Q: The target is D,D-heptose 1,7-bisphosphate phosphatase, a bacterial enzyme, and the binder is a 63-residue minibinder.
Target sequence: MTTQAIFLDRDGTLNEDPGYLGDPLKVKIFPGVGEALSRLKNNYHFKLIVISNQSGISRGLITEKQVYSVNRMVNTLLAKHNVQIDAFYFCPHHPDFSTAEESECRKPSTQMILRAAEEHNINLSGSYFVGDSVADIKCGLNAGLKTILVKTGNGRESLSILQKENKIPSFVADNFSEVSNYIINDSTGVNN
Starting binder, the first template: MKLTPEEKEKILREAIEIVDDAAYKAYKKSEGSKKYGIEQPEDEDYKEAQKRILALMEFLEAQ

In silico complex, binder last:
């Protein structure tokens, strides 16, 4: 049996991005995220998978342990909404601080998505990528996913760049309520 | 005697550090060298740690 997933960036998409977030007590989930994710998972049965670039590790600004701690806090805060992220994948590398081979996991590369799809038996053709950056939308497009750009975080700047490059997201959302409404309508309305 | 906000934060940070140390050591033992990080929160120890941290947060907020 295969399932569909919502692939998610973390910083700027689920929570505020203070830059190189490594302190779990500074995690601030955006309003509406918990409710939207709870509905998508519990009512519509999507798996929720975080795909993030964490170059702060290779830059020496945060540790791998801190990335895990922040990820756990994201799930702790989401538990208030009876939902959790099913898996977190992150790339600690950046070509300025890592070899080209090491950096192959970094979005817009699809390596983390393909690994998650194998490990969780995900049907990518009915799955989505939600993010606030150019790398997120390019990653989703490269993987054949429907893409949603949120205007939180870097989203407004990302939209301008994507339009210039003719890399058009499937949907542009102001907030996570709009994200969940789009996914629900698209995933159910396509069959009607 | 009420706990100050600073005392509440200190207590919570110590609890988080204990959980993080245990989880990280278990993670490193179960995985070899990897190109990127993966965490899959299906583990009962993960869920138990999550419950304990959330309960502590709620307790401290009520103080």
Structures and outcomes here are all computed, not measured, so every effect is a likely but unverified prediction. State whether p.Tyr36Phe is predicted to be favourable or unfavourable for binding.

A: Favourable, by prediction, and the change enters the template. Residue 36 lies on the binder's short strand, where Tyr36 rests against the target's Cys105, Met112 and Arg115. Phe36 keeps all three neighbours and adds the target's Tyr89. A likely reason is that this largely nonpolar spot suits a plain aromatic ring better than one carrying a hydroxyl.

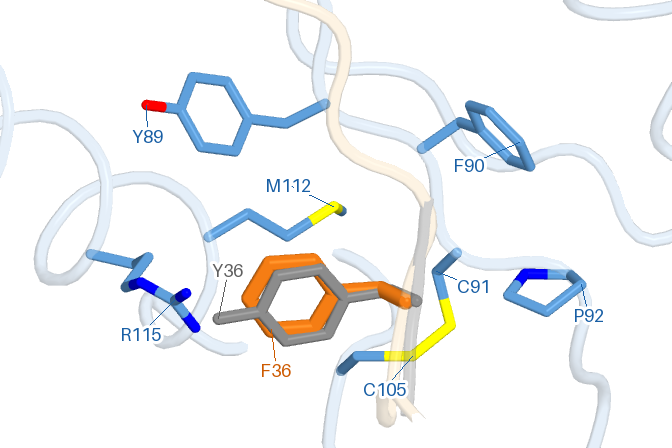
Close-up of p.Tyr36Phe near the target's Tyr89, Cys105, Met112 and Arg115, with the old side chain gray, the new one orange and the target's residues blue. Only one of the repeated predictions is pictured each time, with dashes for its possible hydrogen bonds; the text follows the consensus of the predictions, so the two can differ.

Q: With Phe36 in the template, would you expect p.Tyr27Arg to help the binder engage the target?

A: No, the model expects it to hinder engagement, so Tyr27 stays. This residue is on the binder's first helix, where its ring lies against the target's Tyr68 and also hydrogen-bonds to it. Arg27 still leans on Tyr68 but loses the hydrogen bond, which probably accounts for at least part of the loss.

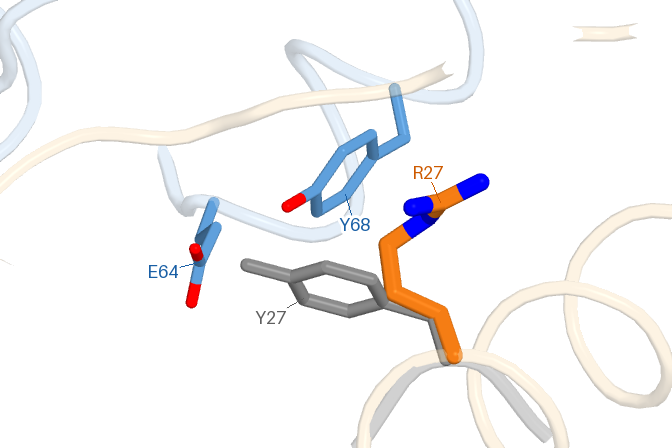
Close-up of p.Tyr27Arg beside the target's Glu64 and Tyr68.

Q: What's the predicted binding verdict on p.Val19Lys/Glu39Trp/Tyr46Glu, made together on the same template?

A: Indifferent: no real change is predicted, and the template stands. Val19, on the first helix, has only a slight contact with the target's Arg72; Lys19 makes a backbone hydrogen bond to it. On the strand, Glu39 has a salt bridge with Arg72, which Trp39 gives up for broad contact with Tyr68, Asn71, Arg72 and Phe88. On the second helix, Tyr46 touches Arg72 and hydrogen-bonds to Asn75, while Glu46 forms a salt bridge with Arg72. The result may be a trade, since Arg72 loses one acidic partner and gains another.

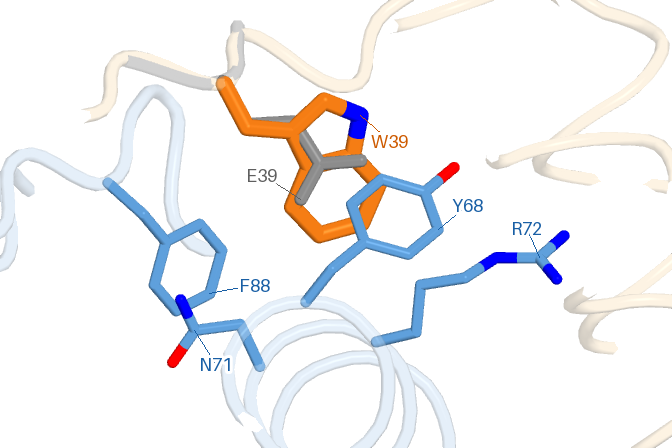
Close-up of p.Glu39Trp with the target's Tyr68, Asn71, Arg72 and Phe88.

Q: Does the p.Leu12Val/Glu17Leu/Leu54Gln variant still hold onto the target as well as the template, according to the model?

A: No, it is predicted to hold on far less well, and none of the three changes is kept. On the first helix, Leu12 covers the target's Leu25, and the shorter Val12 hardly reaches it. Glu17 pairs with the target's Lys65, a salt bridge that Leu17 cannot make. On the second helix, Leu54 nestles against Thr76, Ala79 and Lys80, whereas Gln54 has only faint contact with Thr76 and Leu77. Losing greasy contact and a charge pair together plausibly explains the large drop, but the three shares can't be separated.

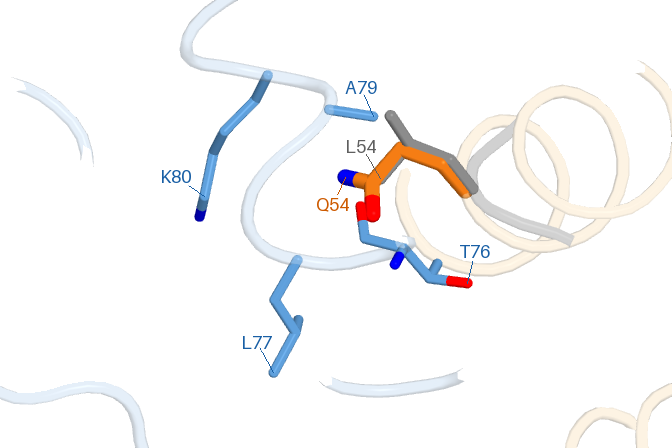
Close-up of p.Leu54Gln near the target's Thr76, Leu77, Ala79 and Lys80.

Q: Does p.Arg13Tyr/Pro41Ala/Glu42Val bring about stronger predicted binding than that of the template?

A: No, binding is predicted to weaken, and the template is unchanged. Arg13, on the first helix, forms a salt bridge with the target's Asp23 and lies along Leu25; Tyr13 keeps only Leu25. In the loop after the strand, Pro41 touches Asp86 and Phe88 and makes a backbone hydrogen bond to Gln84, all of which Ala41 loses. Next to it, Glu42 has no steady contact, while Val42 settles against Asp86. The loss of a positive charge facing Asp23 may contribute, though the changes came as a set.

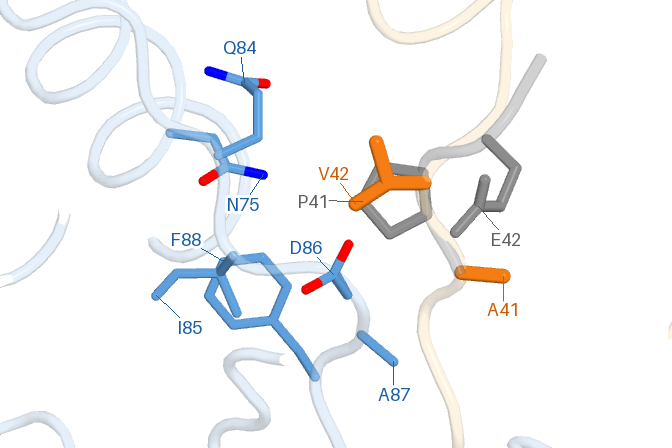
Close-up of p.Pro41Ala/Glu42Val around the target's Gln84, Asp86 and Phe88.

Q: State whether p.Gln40Asp/Glu42Lys/Gln50Val is predicted to be favourable or unfavourable.

A: Favourable, by prediction, so all three changes join Phe36 in the template. Gln40, at the end of the strand, hydrogen-bonds to the target's Glu119 and His120; Asp40 turns to Asn75 instead. Residue 42 has no steady contact as either Glu or Lys. On the second helix, Gln50 hydrogen-bonds to the backbone of Asn75 and touches Asn75, Thr76 and Ala79, while Val50 keeps only Thr76. The binder also shifts on the target. On paper more contacts are lost than gained, so they don't explain the improvement, and no single change can take the credit.

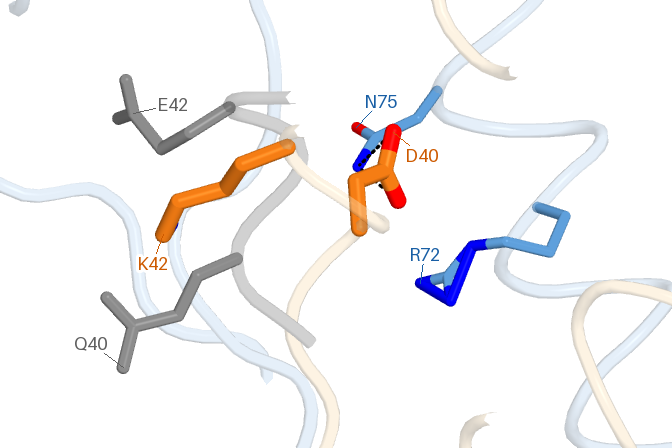
Close-up of p.Gln40Asp/Glu42Lys near the target's Arg72 and Asn75, with the old binder laid onto the new pose.

Q: On this updated template, would you expect p.Tyr46Glu/Ile53Leu/Leu54Lys to help the binder engage the target?

A: No, the prediction is that it hinders engagement, and the template stays as it is. All three residues are on the second helix. Tyr46 rests on the target's Arg72, and Glu46 adds a salt bridge there. Ile53 has a marginal contact with Thr76, while Leu53 moves to Arg72. Leu54 sits against Thr76, Ala79 and Lys80; Lys54 loses Thr76 and brings a positive charge up to the like-charged Lys80. That last exchange is a reasonable suspect, not a proven cause.

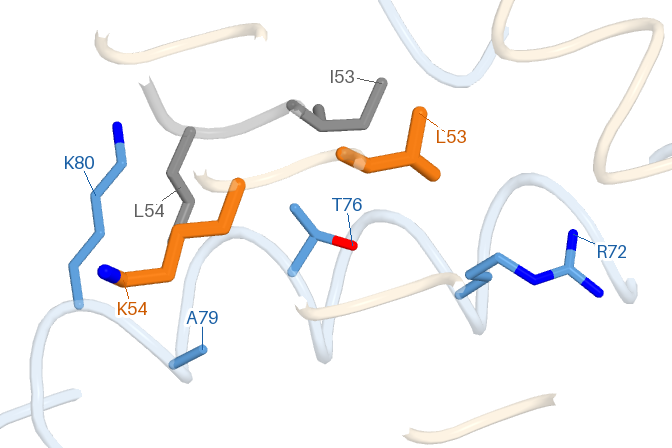
Close-up of p.Ile53Leu/Leu54Lys with the target's Arg72, Thr76, Ala79 and Lys80.

Q: What's the predicted binding verdict on p.Glu39Tyr/Pro41Gly/Tyr46Glu?

A: Favorable: stronger binding is predicted, and the template takes up all three changes. In the shifted pose, Glu39 touches only the target's Ala87. Tyr39 spreads over Tyr68, Asn71, Arg72 and Phe88, and its backbone pairs with that of Phe88. Pro41 has little contact, whereas Gly41 pairs backbone to backbone with Asp86. Tyr46 lies on Arg72, and Glu46 replaces that with a salt bridge. An aromatic ring and an acid sharing Arg72 may suit its flat, positively charged group, but the variant doesn't show which change matters most.

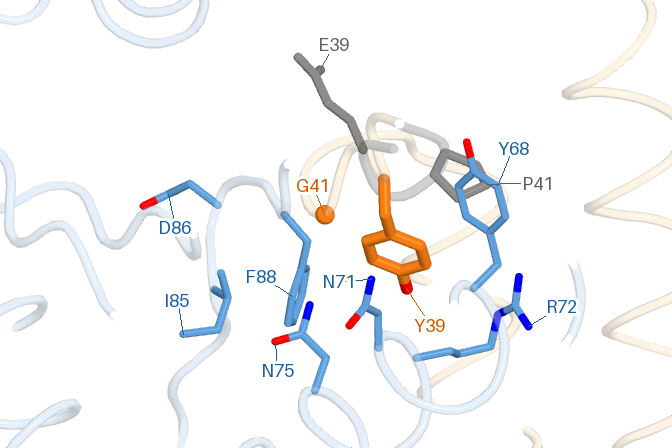
Close-up of p.Glu39Tyr/Pro41Gly near the target's Tyr68, Arg72, Asp86 and Phe88, with the old binder laid onto the new pose.

Q: Does the p.Ala23Gly variant still hold onto the target as well as this newer template, by prediction?

A: No, it is predicted to hold on less well, so Ala23 remains. The residue is on the first helix, just grazing the target's Arg72. Gly23 gains a backbone hydrogen bond to Tyr68, but elsewhere Tyr27 and Ile38 lose theirs to Tyr68, and Gly41 loses its backbone pairing with Asp86. Glycine generally makes a helix more flexible, which may be why one small change disturbs several contacts.

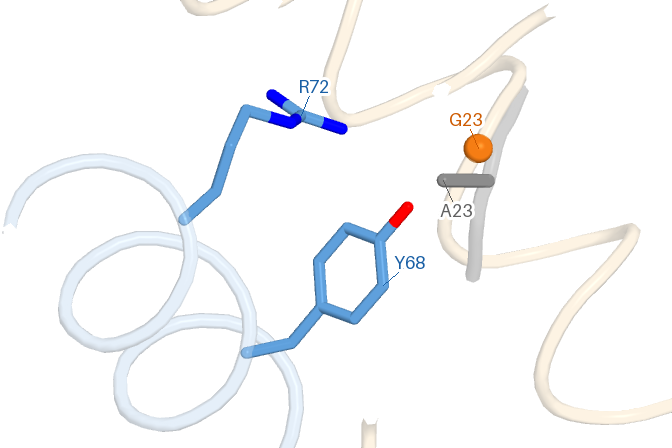
Close-up of p.Ala23Gly beside the target's Tyr68 and Arg72.

Q: Does p.Ala23Gly/Ile53Leu/Leu54Lys bring about stronger predicted binding than that of the template?

A: No, binding is predicted to weaken greatly, and nothing is carried forward. Gly23 still only grazes the target's Arg72. Ile53 touches Arg72 and Thr76, but Leu53 has just a slight contact with Met73. Leu54 covers Thr76, Ala79 and Lys80, and Lys54 keeps Thr76 alone. The first helix also loses the Lys28 salt bridge with Glu64. Ala23Gly is unfavourable by itself; the rest of the drop may reflect the nonpolar contact lost on the second helix.

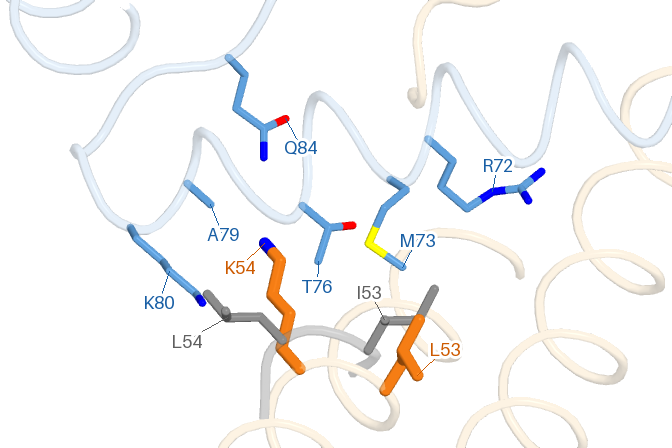
Close-up of p.Ile53Leu/Leu54Lys near the target's Arg72, Met73, Thr76, Ala79 and Lys80.

Q: State whether p.Lys42Ser is predicted to be favourable or unfavourable.

A: Neither; it looks neutral in the model, and the template keeps Lys42. In the loop after the strand, Lys42 lies against the target's Asp86 but also close to Lys47, a like charge. Ser42 drops both and pairs through its backbone with Asp86. A helpful and an unhelpful neighbour leaving together may be why little changes.

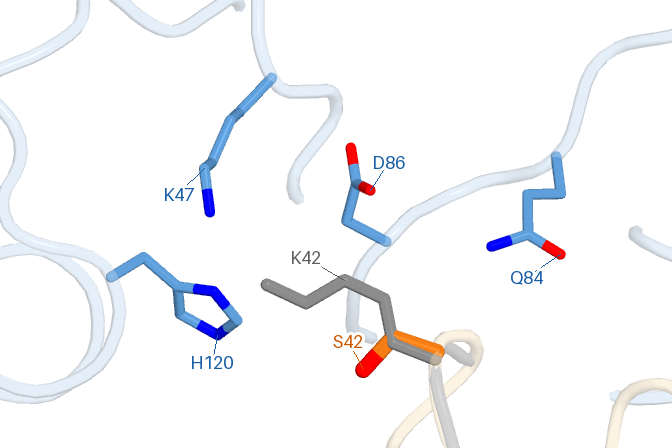
Close-up of p.Lys42Ser around the target's Lys47 and Asp86.

Q: Would you expect p.Gly32Pro/Lys42Ser/Ile53Leu to help the binder engage the target?

A: No, engagement is predicted to be about the same, and the template stands. Residue 32, in the loop after the first helix, has no steady contact as Gly or Pro. Ser42 only brushes the target's Asp86. Leu53 keeps Ile53's contact with Arg72 but loses Thr76. These are modest differences at the margins, in line with the flat result.

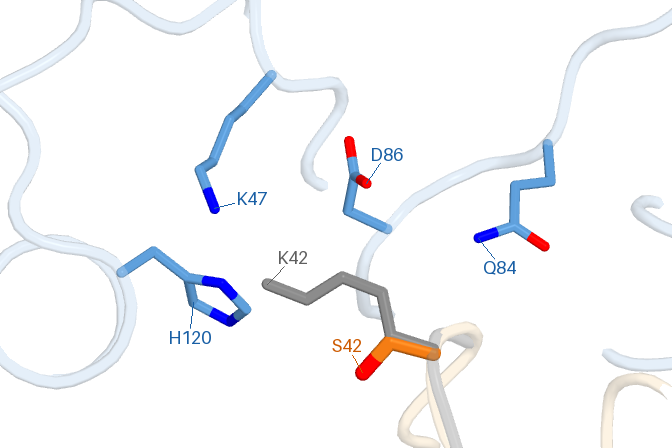
Close-up of p.Lys42Ser near the target's Lys47 and Asp86 in the triple variant.

Q: What's the predicted binding verdict on p.Val19Leu?

A: Unfavorable: much weaker binding is predicted, and Val19 is retained. On the first helix, Val19 now sits against the target's Arg72, a contact Leu19 fails to hold. The Gly41 backbone pairing with Asp86 goes too, although Glu61 gains a salt bridge with Lys80. These contacts explain only part of so large a drop.

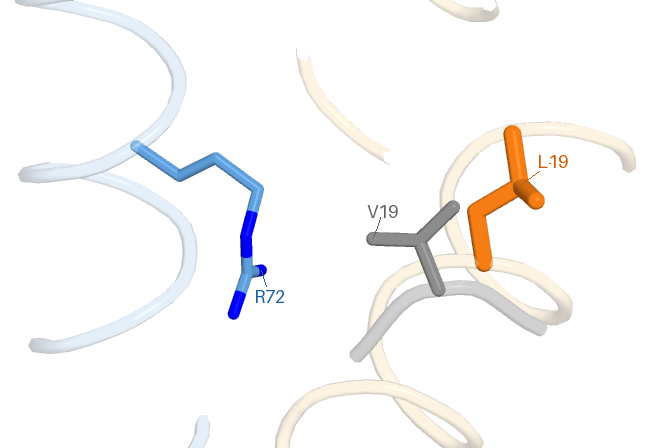
Close-up of p.Val19Leu beside the target's Arg72.

Q: Does the p.Val19Leu/Ala23Gly/Tyr24Glu variant still hold onto the target as well as before, in the predictions?

A: No, it is predicted to hold on less well, and the template is unchanged. All three residues are on the first helix. Leu19 and Gly23 do no more than graze the target's Arg72. Tyr24 hydrogen-bonds to Glu64 and lies against Glu64, Lys65 and Tyr68, while Glu24 has only a slight contact with Lys65. Placing an acid near the acidic Glu64 probably doesn't help, but Leu19 and Gly23 are each unfavourable alone.

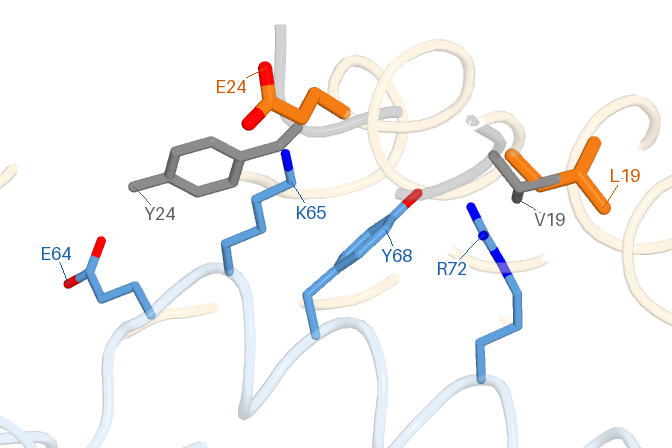
Close-up of p.Val19Leu/Tyr24Glu with the target's Glu64, Lys65, Tyr68 and Arg72.

Q: Does p.Glu61Arg bring about stronger predicted binding than that of the template?

A: No; predicted binding matches the template, which keeps Glu61. Near the end of the second helix, Glu61 has only a faint contact with the target's Lys80, and Arg61 has no steady one. With so little at stake, a neutral result is unsurprising.

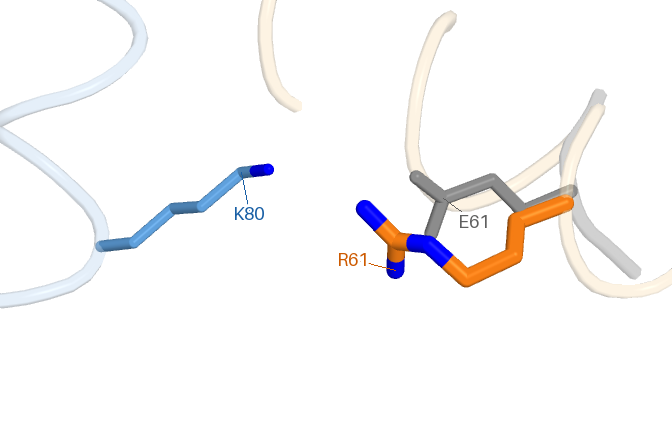
Close-up of p.Glu61Arg near the target's Lys80.

Q: Which design is the overall best, and how does it compare with the start?

A: It is the template formed by p.Tyr36Phe/Glu39Tyr/Gln40Asp/Pro41Gly/Glu42Lys/Tyr46Glu/Gln50Val, predicted to bind far better than the starting design.
Best design: MKLTPEEKEKILREAIEIVDDAAYKAYKKSEGSKKFGIYDGKDEDEKEAVKRILALMEFLEAQ

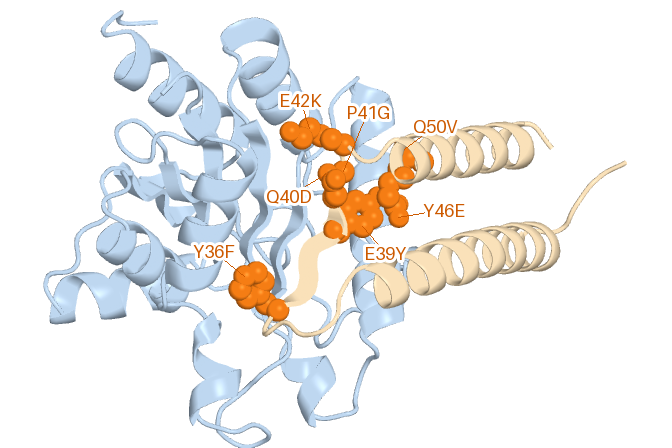
The whole final complex, with the target pale blue, the binder pale orange and the side chains that differ from the start shown as orange spheres.

Q: What, then, does this target want from a binder?

A: The predictions favor a first helix that keeps Tyr27 against the target's Tyr68, compact Val19 by Arg72, and Ala23 rather than glycine. Leu12, Arg13, Glu17 and Tyr24 also look worth keeping, for Leu25, Asp23, Lys65 and Glu64 respectively, though each was changed only alongside others.

On the strand, position 36 favors a nonpolar aromatic, the clearest single gain. Around Arg72, Tyr39 with Glu46 is a promising pairing, but it arrived with Gly41, and Glu46 also appears in a neutral and a weaker variant. On the second helix, position 54 seems to want a greasy side chain against Thr76, Ala79 and Lys80: every variant with Gln or Lys there fares worse, always with other changes present. Val50 belongs to a favourable set without being proven on its own.

Positions 42 and 61 look tolerant, so they offer little to gain. What to avoid is polar or charged replacements at position 54, glycine within the first helix at position 23, and the loss of charge pairs with Asp23 or Lys65.